The site considered here, on a protein-tyrosine phosphatase from Barrientosiimonas, poses a problem of mixed chemistry. Acidic and basic side chains project from its helices beside small nonpolar patches and exposed loop backbone, and a binder has to suit all of them within one fold. The structures and binding effects described below were predicted computationally, not measured.

Target sequence: MPTLLFVCEGNVCRSPFAELLARSLVGGSEWQFRSAGLGALAGSAMDPLMAEQLTRRGGDPTGFVARQLTPSLAREADLVVTMQRTQRERVIEDFPARASVTLTLGQLARTLERLPSGEAGPDLAGAIRRHRAGVRPEEDIADPMGKGPEAARACARALDADVRRVVAGLTASRSRSGPA

Starting minibinder: MEIEELIKLLTGLEAKIERDGNTAYALVKNKKGKYVKLPEGVYEDLVIAKNSKSLESDKEYREAFNEYIQEIVQ

Predicted complex (target, then binder):
Amino acid sequence: MPTLLFVCEGNVCRSPFAELLARSLVGGSEWQFRSAGLGALAGSAMDPLMAEQLTRRGGDPTGFVARQLTPSLAREADLVVTMQRTQRERVIEDFPARASVTLTLGQLARTLERLPSGEAGPDLAGAIRRHRAGVRPEEDIADPMGKGPEAARACARALDADVRRVVAGLTASRSRSGPA
Amino acid sequence: MEIEELIKLLTGLEAKIERDGNTAYALVKNKKGKYVKLPEGVYEDLVIAKNSKSLESDKEYREAFNEYIQEIVQ
Repeated sequence: MPTLLFVCEGNVCRSPFAELLARSLVGGSEWQFRSAGLGALAGSAMDPLMAEQLTRRGGDPTGFVARQLTPSLAREADLVVTMQRTQRERVIEDFPARASVTLTLGQLARTLERLPSGEAGPDLAGAIRRHRAGVRPEEDIADPMGKGPEAARACARALDADVRRVVAGLTASRSRSGPA
Repeated sequence: MEIEELIKLLTGLEAKIERDGNTAYALVKNKKGKYVKLPEGVYEDLVIAKNSKSLESDKEYREAFNEYIQEIVQ
């Protein structure tokens, strides 16, 4: 079962939101969603403001516990997905063997949307590696921590939009009409 | 070390860098003598990896990069 690992800094705002939203959107998918932080607040629950935004969207923050990104987590993931370009660079610096499967969230969404017809087969991670888009600065998702409810709402809207694009790409065939 | 030299060290393949506007692309010479363009961002990834600790002794990185390159080139 392929694994998508979302990565941000603290693993309390952005990457837990992405993990838990993606999990809530995908019923019966073969993909597993996980998250970790580059400088995690290990042991902490999800940020309350982001947890509220997640709950409004049908996700469940119950039982979430922040954790540090480790070599084993990076190695076990089929895709490593960061919230910002600088985080992607830090993952590659720390785990260079994972470079070809390390993307920003926006980069992954665009890559999935441009895959050639018939490439969404059983080796989707391989197809993503072969056709990946370049990074874009405007796709970075800023850290909402400590910036109040308006920052949390804006961050949640941006994550929600991109995560839905990714989930659609992971579960759809571009060559088939009427996918479920 | 130049990126062409790094690719040669990691894969044994001759490489070159070409630019299209502000974007740099890495190309590698396949066994038929033809240069194959690597996906966008591979050049940037190599620049990042070059700045990490010694890559010559990182067997895991060398194996992963070679596997990736073999998948792309024919």

The binder had 74 residues, so every higher residue number belongs to the target. In the starting model, the binder's second helix placed D45 in salt bridges with the target's R88 and R132, and I48 against E89, I92 and E93. Its third helix ran past the target's P96 and A97 to R129 and R130. Each trial mutated the best design so far, termed the reference, and was compared with it.

In trial 1, N51R/Y61F was predicted to stabilize the complex and became the reference. N51, in the second helix, had made no lasting contact, whereas arginine formed a salt bridge with the target's E89 and lay against E93. In the third helix, F61 kept the tyrosine's contact with P96 and added A97. Charge pairing and nonpolar packing may both have contributed.

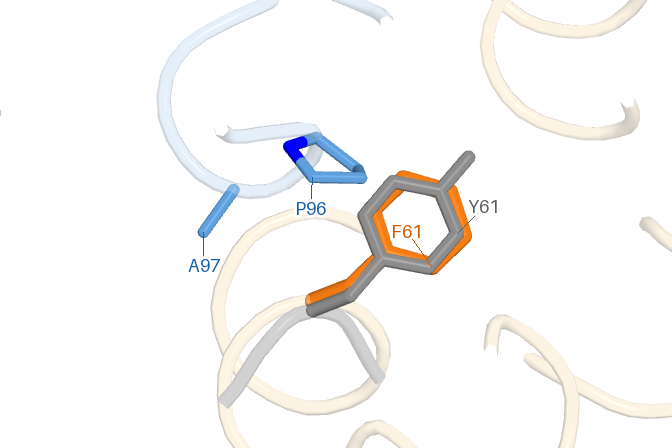
Y61F beside the target's P96 and A97, with the old side chain in gray, the new in orange and target residues in blue. Dashes in these pictures mark polar contacts in a single prediction; the text counts only contacts that most of the models share.

Trial 2, E40Q/I48E/A49F/R51N, gave a large predicted loss. The variant could not be placed reliably on the target, so only the old contacts offered clues. The binder's E40 had hydrogen bonded to the G134 backbone, and R51 had paired with E89. Glutamate at 48 would have faced the acidic E89 and E93, making repulsion plausible, while A49 had only grazed the target.

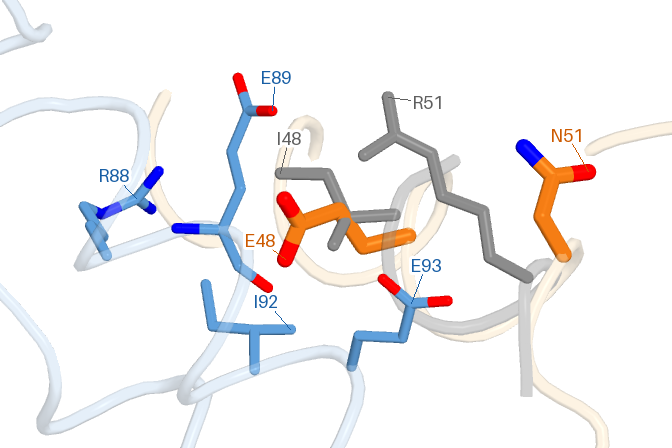
I48E and R51N near the target's R88, E89, I92 and E93, with the variant superimposed on the earlier pose.

With V47Q/Y68L in trial 3, the modelled interaction was essentially unchanged, and the reference stood. Neither residue at 47 engaged the target. Y68, in the third helix, had rested on S100 and R129 and hydrogen bonded to the R129 backbone. Leucine only brushed R129, suggesting that the tyrosine's contacts were dispensable here.

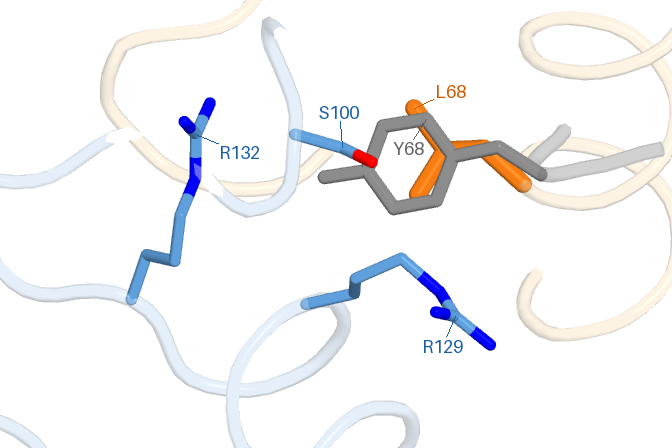
Y68L with the target's S100, R129 and R132.

In trial 4, P39K/V42A was computed to be unfavorable. Lysine retained the loop proline's contact with the target's R130 and added a hydrogen bond to its backbone, while position 42 remained peripheral. However, the binder's E40 lost its hold on G134, and I48 left E93. A more flexible, positively charged loop may have sat poorly among the target's arginines.

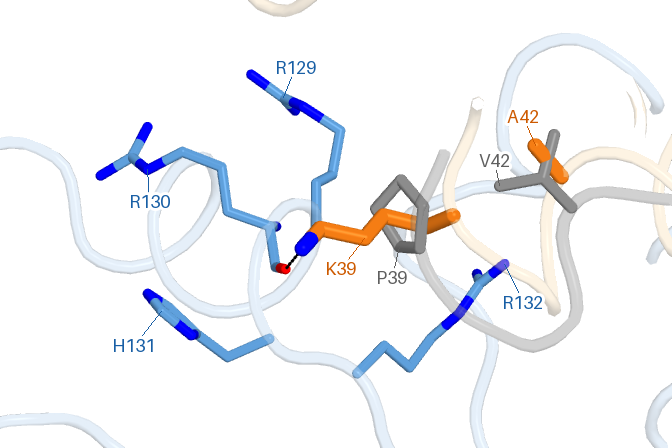
P39K and V42A beside the target's R129, R130, H131 and R132.

Trial 5, S52N/Y68D, was neutral by the model and was not retained. Asparagine in the loop after the second helix reached the target's E93 backbone. D68 replaced the tyrosine's contacts with a hydrogen bond to S100 and a salt bridge to R129. These polar bonds may only have repaid the cost of displacing water.

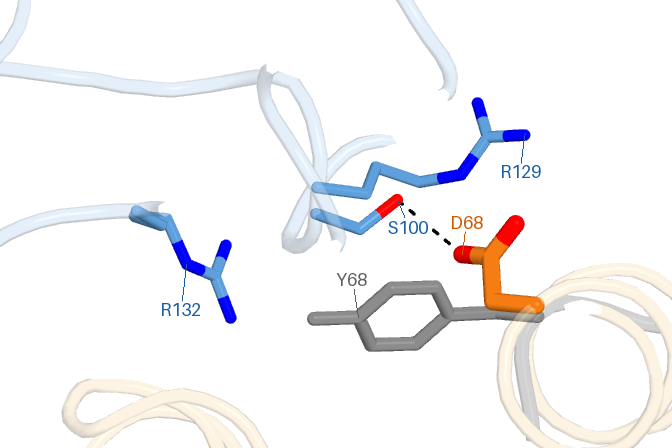
Y68D with the target's S100, R129 and R132.

E60G/E71H, in trial 6, made the design less likely to bind, by the model. Both positions lay in the third helix. Glycine gave up most of the packing against the target's A97, and histidine lost the salt bridge to R129, only skimming R130. Either the missing charge or glycine's poor helix propensity could have been responsible.

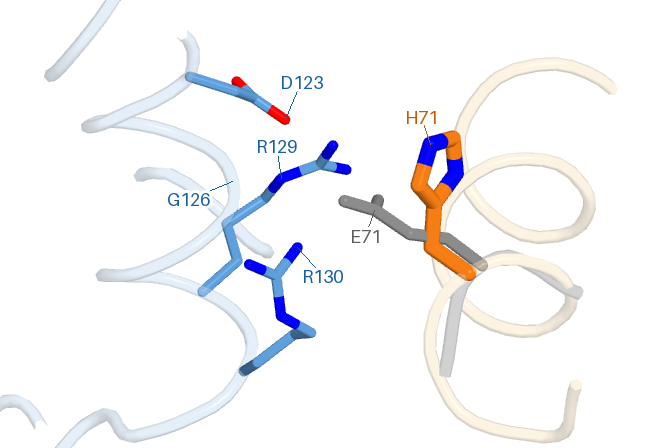
E71H near the target's D123, G126, R129 and R130.

Trial 7, S52L/S54H, yielded a predicted gain and the next reference. Both loop serines had contributed little contact, whereas leucine and histidine packed against the target's E93, which I48 and R51 now left. Elsewhere, the binder's P39 gained H131 and R132, and E40 paired with R114. The larger side chains probably covered this edge of the site better.

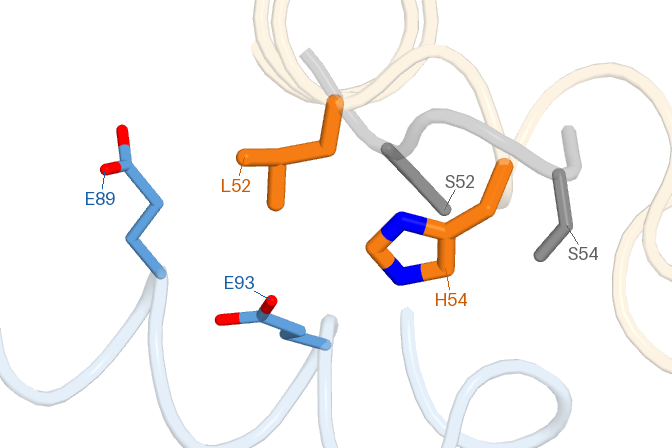
S52L and S54H beside the target's E89 and E93, with the old binder superimposed on the new pose.

Under E40P/L55Q/E60D/E71D in trial 8, the modelled interaction became much weaker. Proline lost the salt bridge to the target's R114 and the hydrogen bonds to the R132 and G134 backbone, consistent with its lack of both a carboxylate and an amide hydrogen. Q55 abandoned leucine's packing on P96. D60 remained marginal, and D71 switched its salt bridge from R129 to R130.

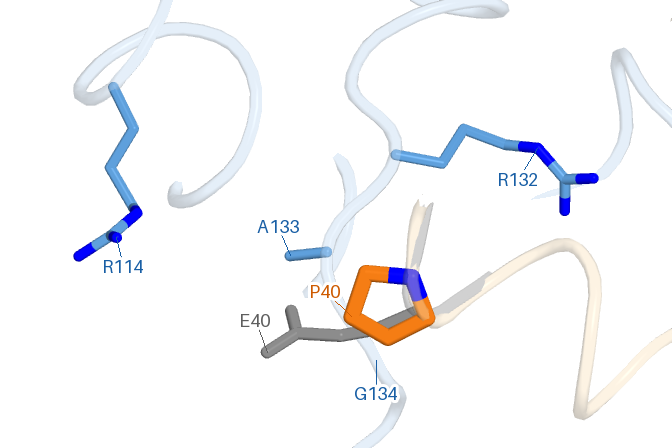
E40P with the target's R114, R132, A133 and G134.

In trial 9, V42I/H54N was computed to be strongly unfavorable. Asparagine did not maintain histidine's contact with the target's E93. I42 stayed at the margin of R132, but the nearby binder residue P39 came away from R130, H131 and R132. The extra bulk may have shifted that loop, although the mutations were not separated.

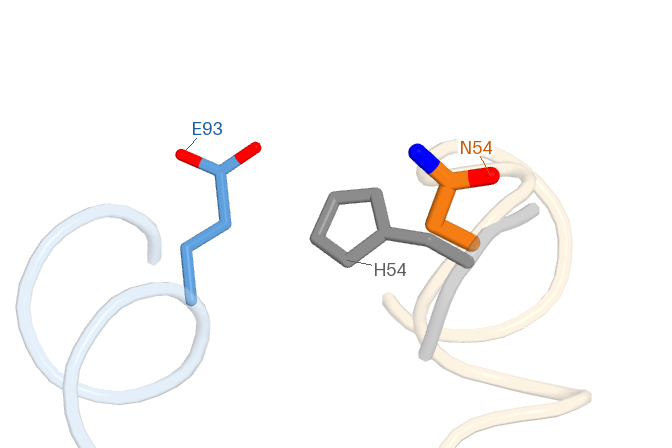
H54N beside the target's E93.

V42T/D58N/A64T, in trial 10, strengthened the modelled interaction and was carried forward. The mutated positions kept their partners: T42 grazed the target's R132, N58 lay on P96, and T64 on A97. The binder's E40 regained packing on G134 and F65 reached A99, so a small adjustment of fit may have accounted for the gain.

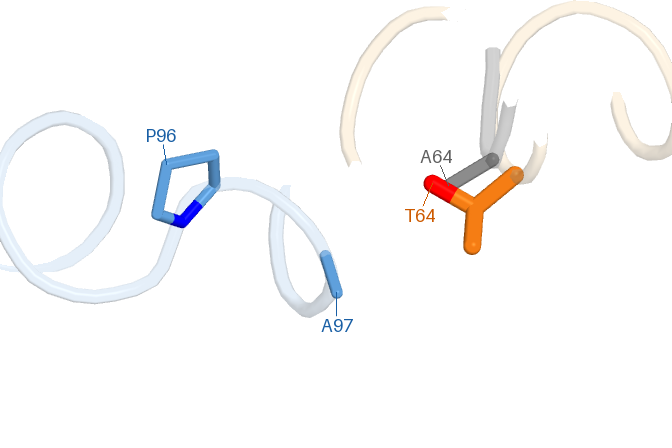
A64T beside the target's P96 and A97.

Trial 11, E44H/L55G/N58F/F65H, was predicted to destabilize the complex. H44 preserved the hydrogen bond to the target's V135 backbone, but positions 55 and 58 both left P96, and H65 retained little of phenylalanine's contact with A99. Uncovering these nonpolar residues probably helped to outweigh new salt bridges from the binder's E40 to R136 and R51 to E93.

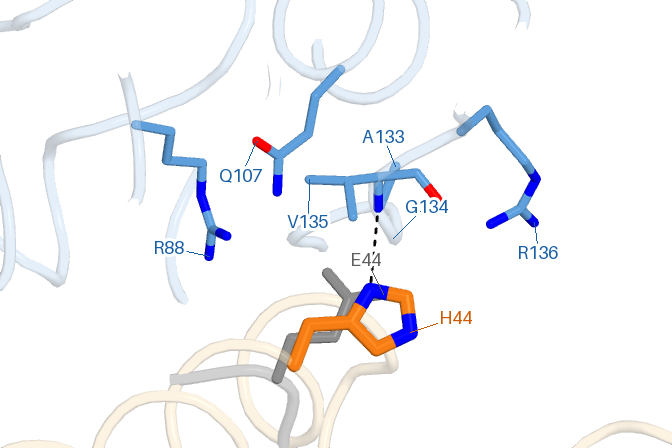
E44H with the target's R88, Q107 and A133 through R136.

In trial 12, L6A/Y68L produced a predicted loss. L68 packed on the target's R129 and R130 but lacked the tyrosine's hydrogen bonds to R129 and R132. Position 6, in the first helix, had no steady target contact. Since Y68L had been tolerated in trial 3, L6A may have loosened the binder's own fold, a cost that interface contacts would not reveal.

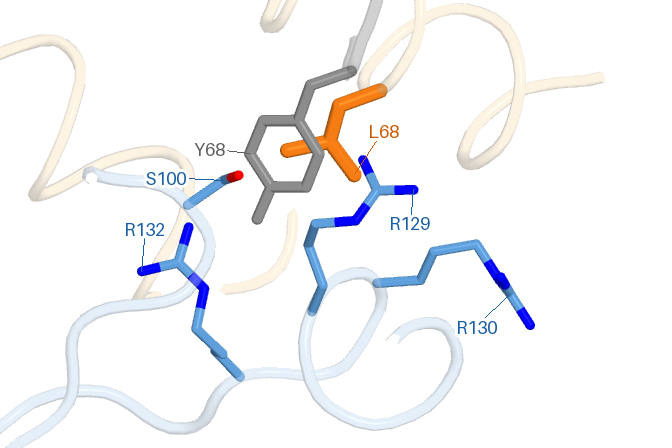
Y68L among the target's S100, R129, R130 and R132.

E44M/D45N/Y68F left the design of trial 13 far less likely to bind, by the model, and no dependable binding geometry emerged. E44 had hydrogen bonded to the target's V135 backbone, and D45 had bridged R88 and R132. Because position 68 had accepted larger changes than removal of a hydroxyl, neutralizing the two second-helix acids was the likelier cause.

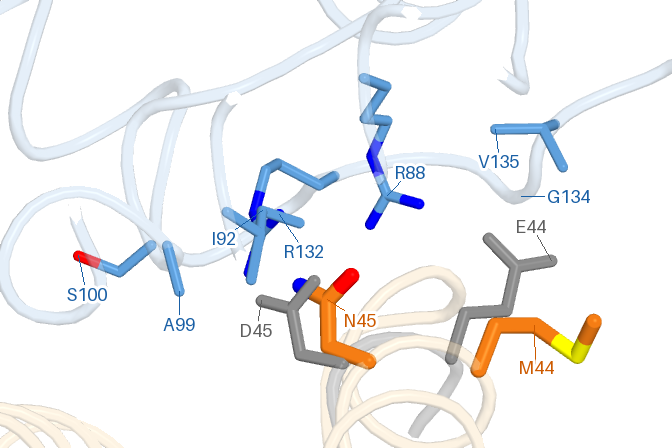
D45N and E44M near the target's R88, R132, G134 and V135, with the variant superimposed on the earlier pose.

For I48Q/E71W/I72Q in trial 14, the predicted loss was large. Q48 and Q72 hydrogen bonded to the backbone of the target's E89 and R130, respectively, and W71 packed on G126 and R130. However, tryptophan forfeited the salt bridges to R129 and R130, and glutamine put a polar group against I92. The new bonds apparently did not compensate.

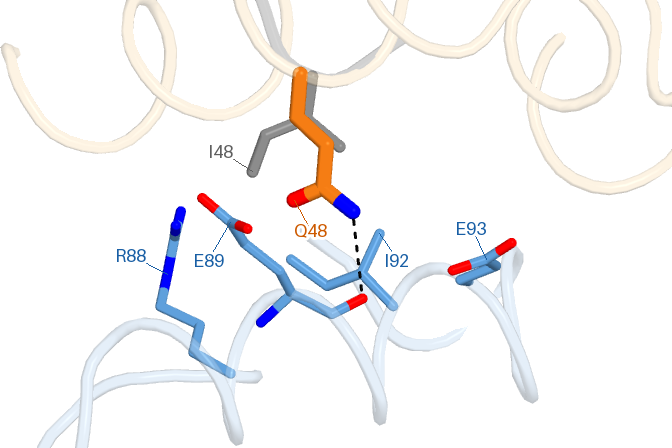
I48Q with the target's R88, E89, I92 and E93.

Trial 15, I48K/L52H, was predicted to destabilize the complex severely. K48 formed a salt bridge with the target's E93, but the binder's R51 lost its own with E89, and H52 kept little of leucine's packing on E93. One ion pair had thus been exchanged for another, probably at the expense of nonpolar coverage.

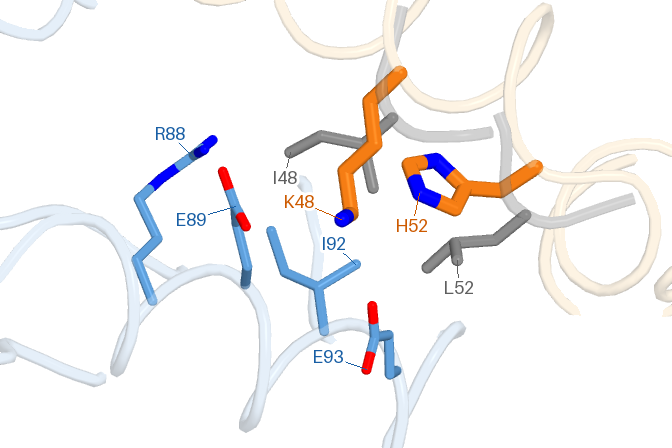
I48K and L52H beside the target's R88, E89, I92 and E93.

In trial 16, I17V/I48L/F65M/Y68L was computed to be favorable and replaced the reference. L48 contacted the target's I92 as well as E89, and L68 lay along R129 and R130. M65 withdrew from A99, while V17, in the first strand, stayed outside the interface. The binder's L55 also reached I92, and T64 hydrogen bonded to the A97 backbone. Better enclosure of I92 was a plausible source of the gain.

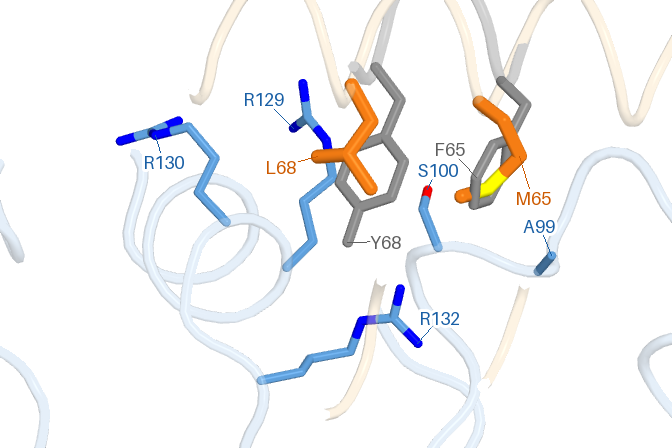
Y68L and F65M with the target's A99, S100, R129, R130 and R132.

With E40K/L55Y/T64I in trial 17, the modelled interaction weakened. K40 and I64 still touched the target's G134 and A97, respectively, but both backbone hydrogen bonds disappeared. Y55 lost leucine's contacts with I92 and P96, and lysine's positive charge was probably ill suited to the neighborhood of R114 and R132.

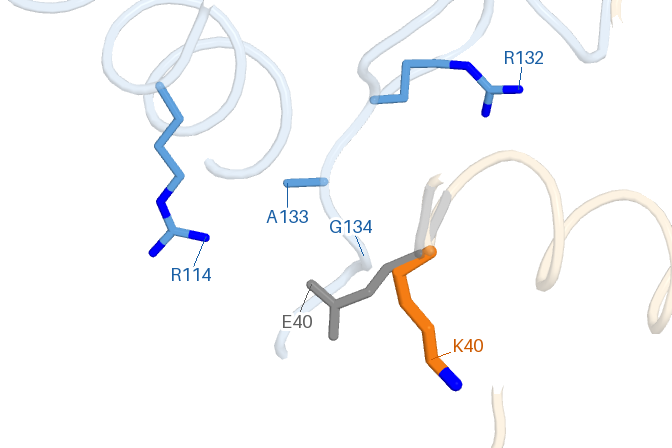
E40K near the target's R114, R132, A133 and G134.

Trial 18, P39F/L48M/E71Q, was computed to be highly unfavorable, and the variant's position on the target was too uncertain to interpret. P39 had rested on the target's H131, L48 on E89 and I92, and E71 had paired with R129. Lost loop rigidity, altered packing and the missing charge could each have contributed.

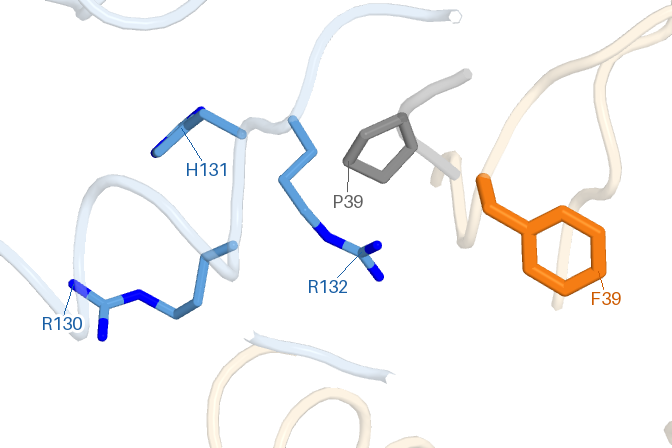
P39F near the target's R130, H131 and R132, with the variant superimposed on the earlier pose.

The best design was therefore that of trial 16, which also carried the mutations of trials 1, 7 and 10. Its interface was modelled with confidence, and it was predicted to be far more likely to bind than the starting design.

Final sequence: MEIEELIKLLTGLEAKVERDGNTAYALVKNKKGKYVKLPEGTYEDLVLAKRLKHLESNKEFRETMNELIQEIVQ

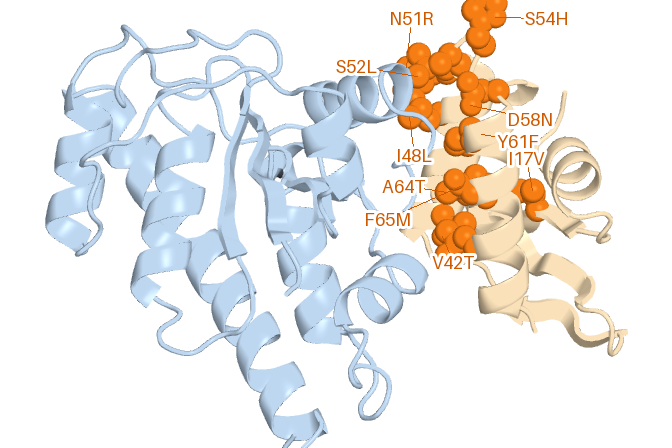
The final complex, with the target in pale blue, the binder in pale orange and side chains that differ from the start as orange spheres.

Because no mutation was tested alone, the preferences of individual positions remained inferences. The predictions favored acidic binder residues along the target's basic region: D45 between R88 and R132, E71 against R129, and E40 and E44 at the G134 and V135 backbone, with P39 resting on H131. Opposite the acidic helix, they favored R51 paired with E89, and leucine at 52 and histidine at 54 near E93. Leucines at 48 and 55 covered I92 and P96, while F61 and T64 met A99 and A97. Position 68 was permissive, accepting tyrosine, leucine or aspartate. The changes to avoid, by these predictions, were polar or charged residues at 48, replacement of P39 or L55, and loss of the carboxylates facing the target's arginines, even where new hydrogen bonds appeared in exchange.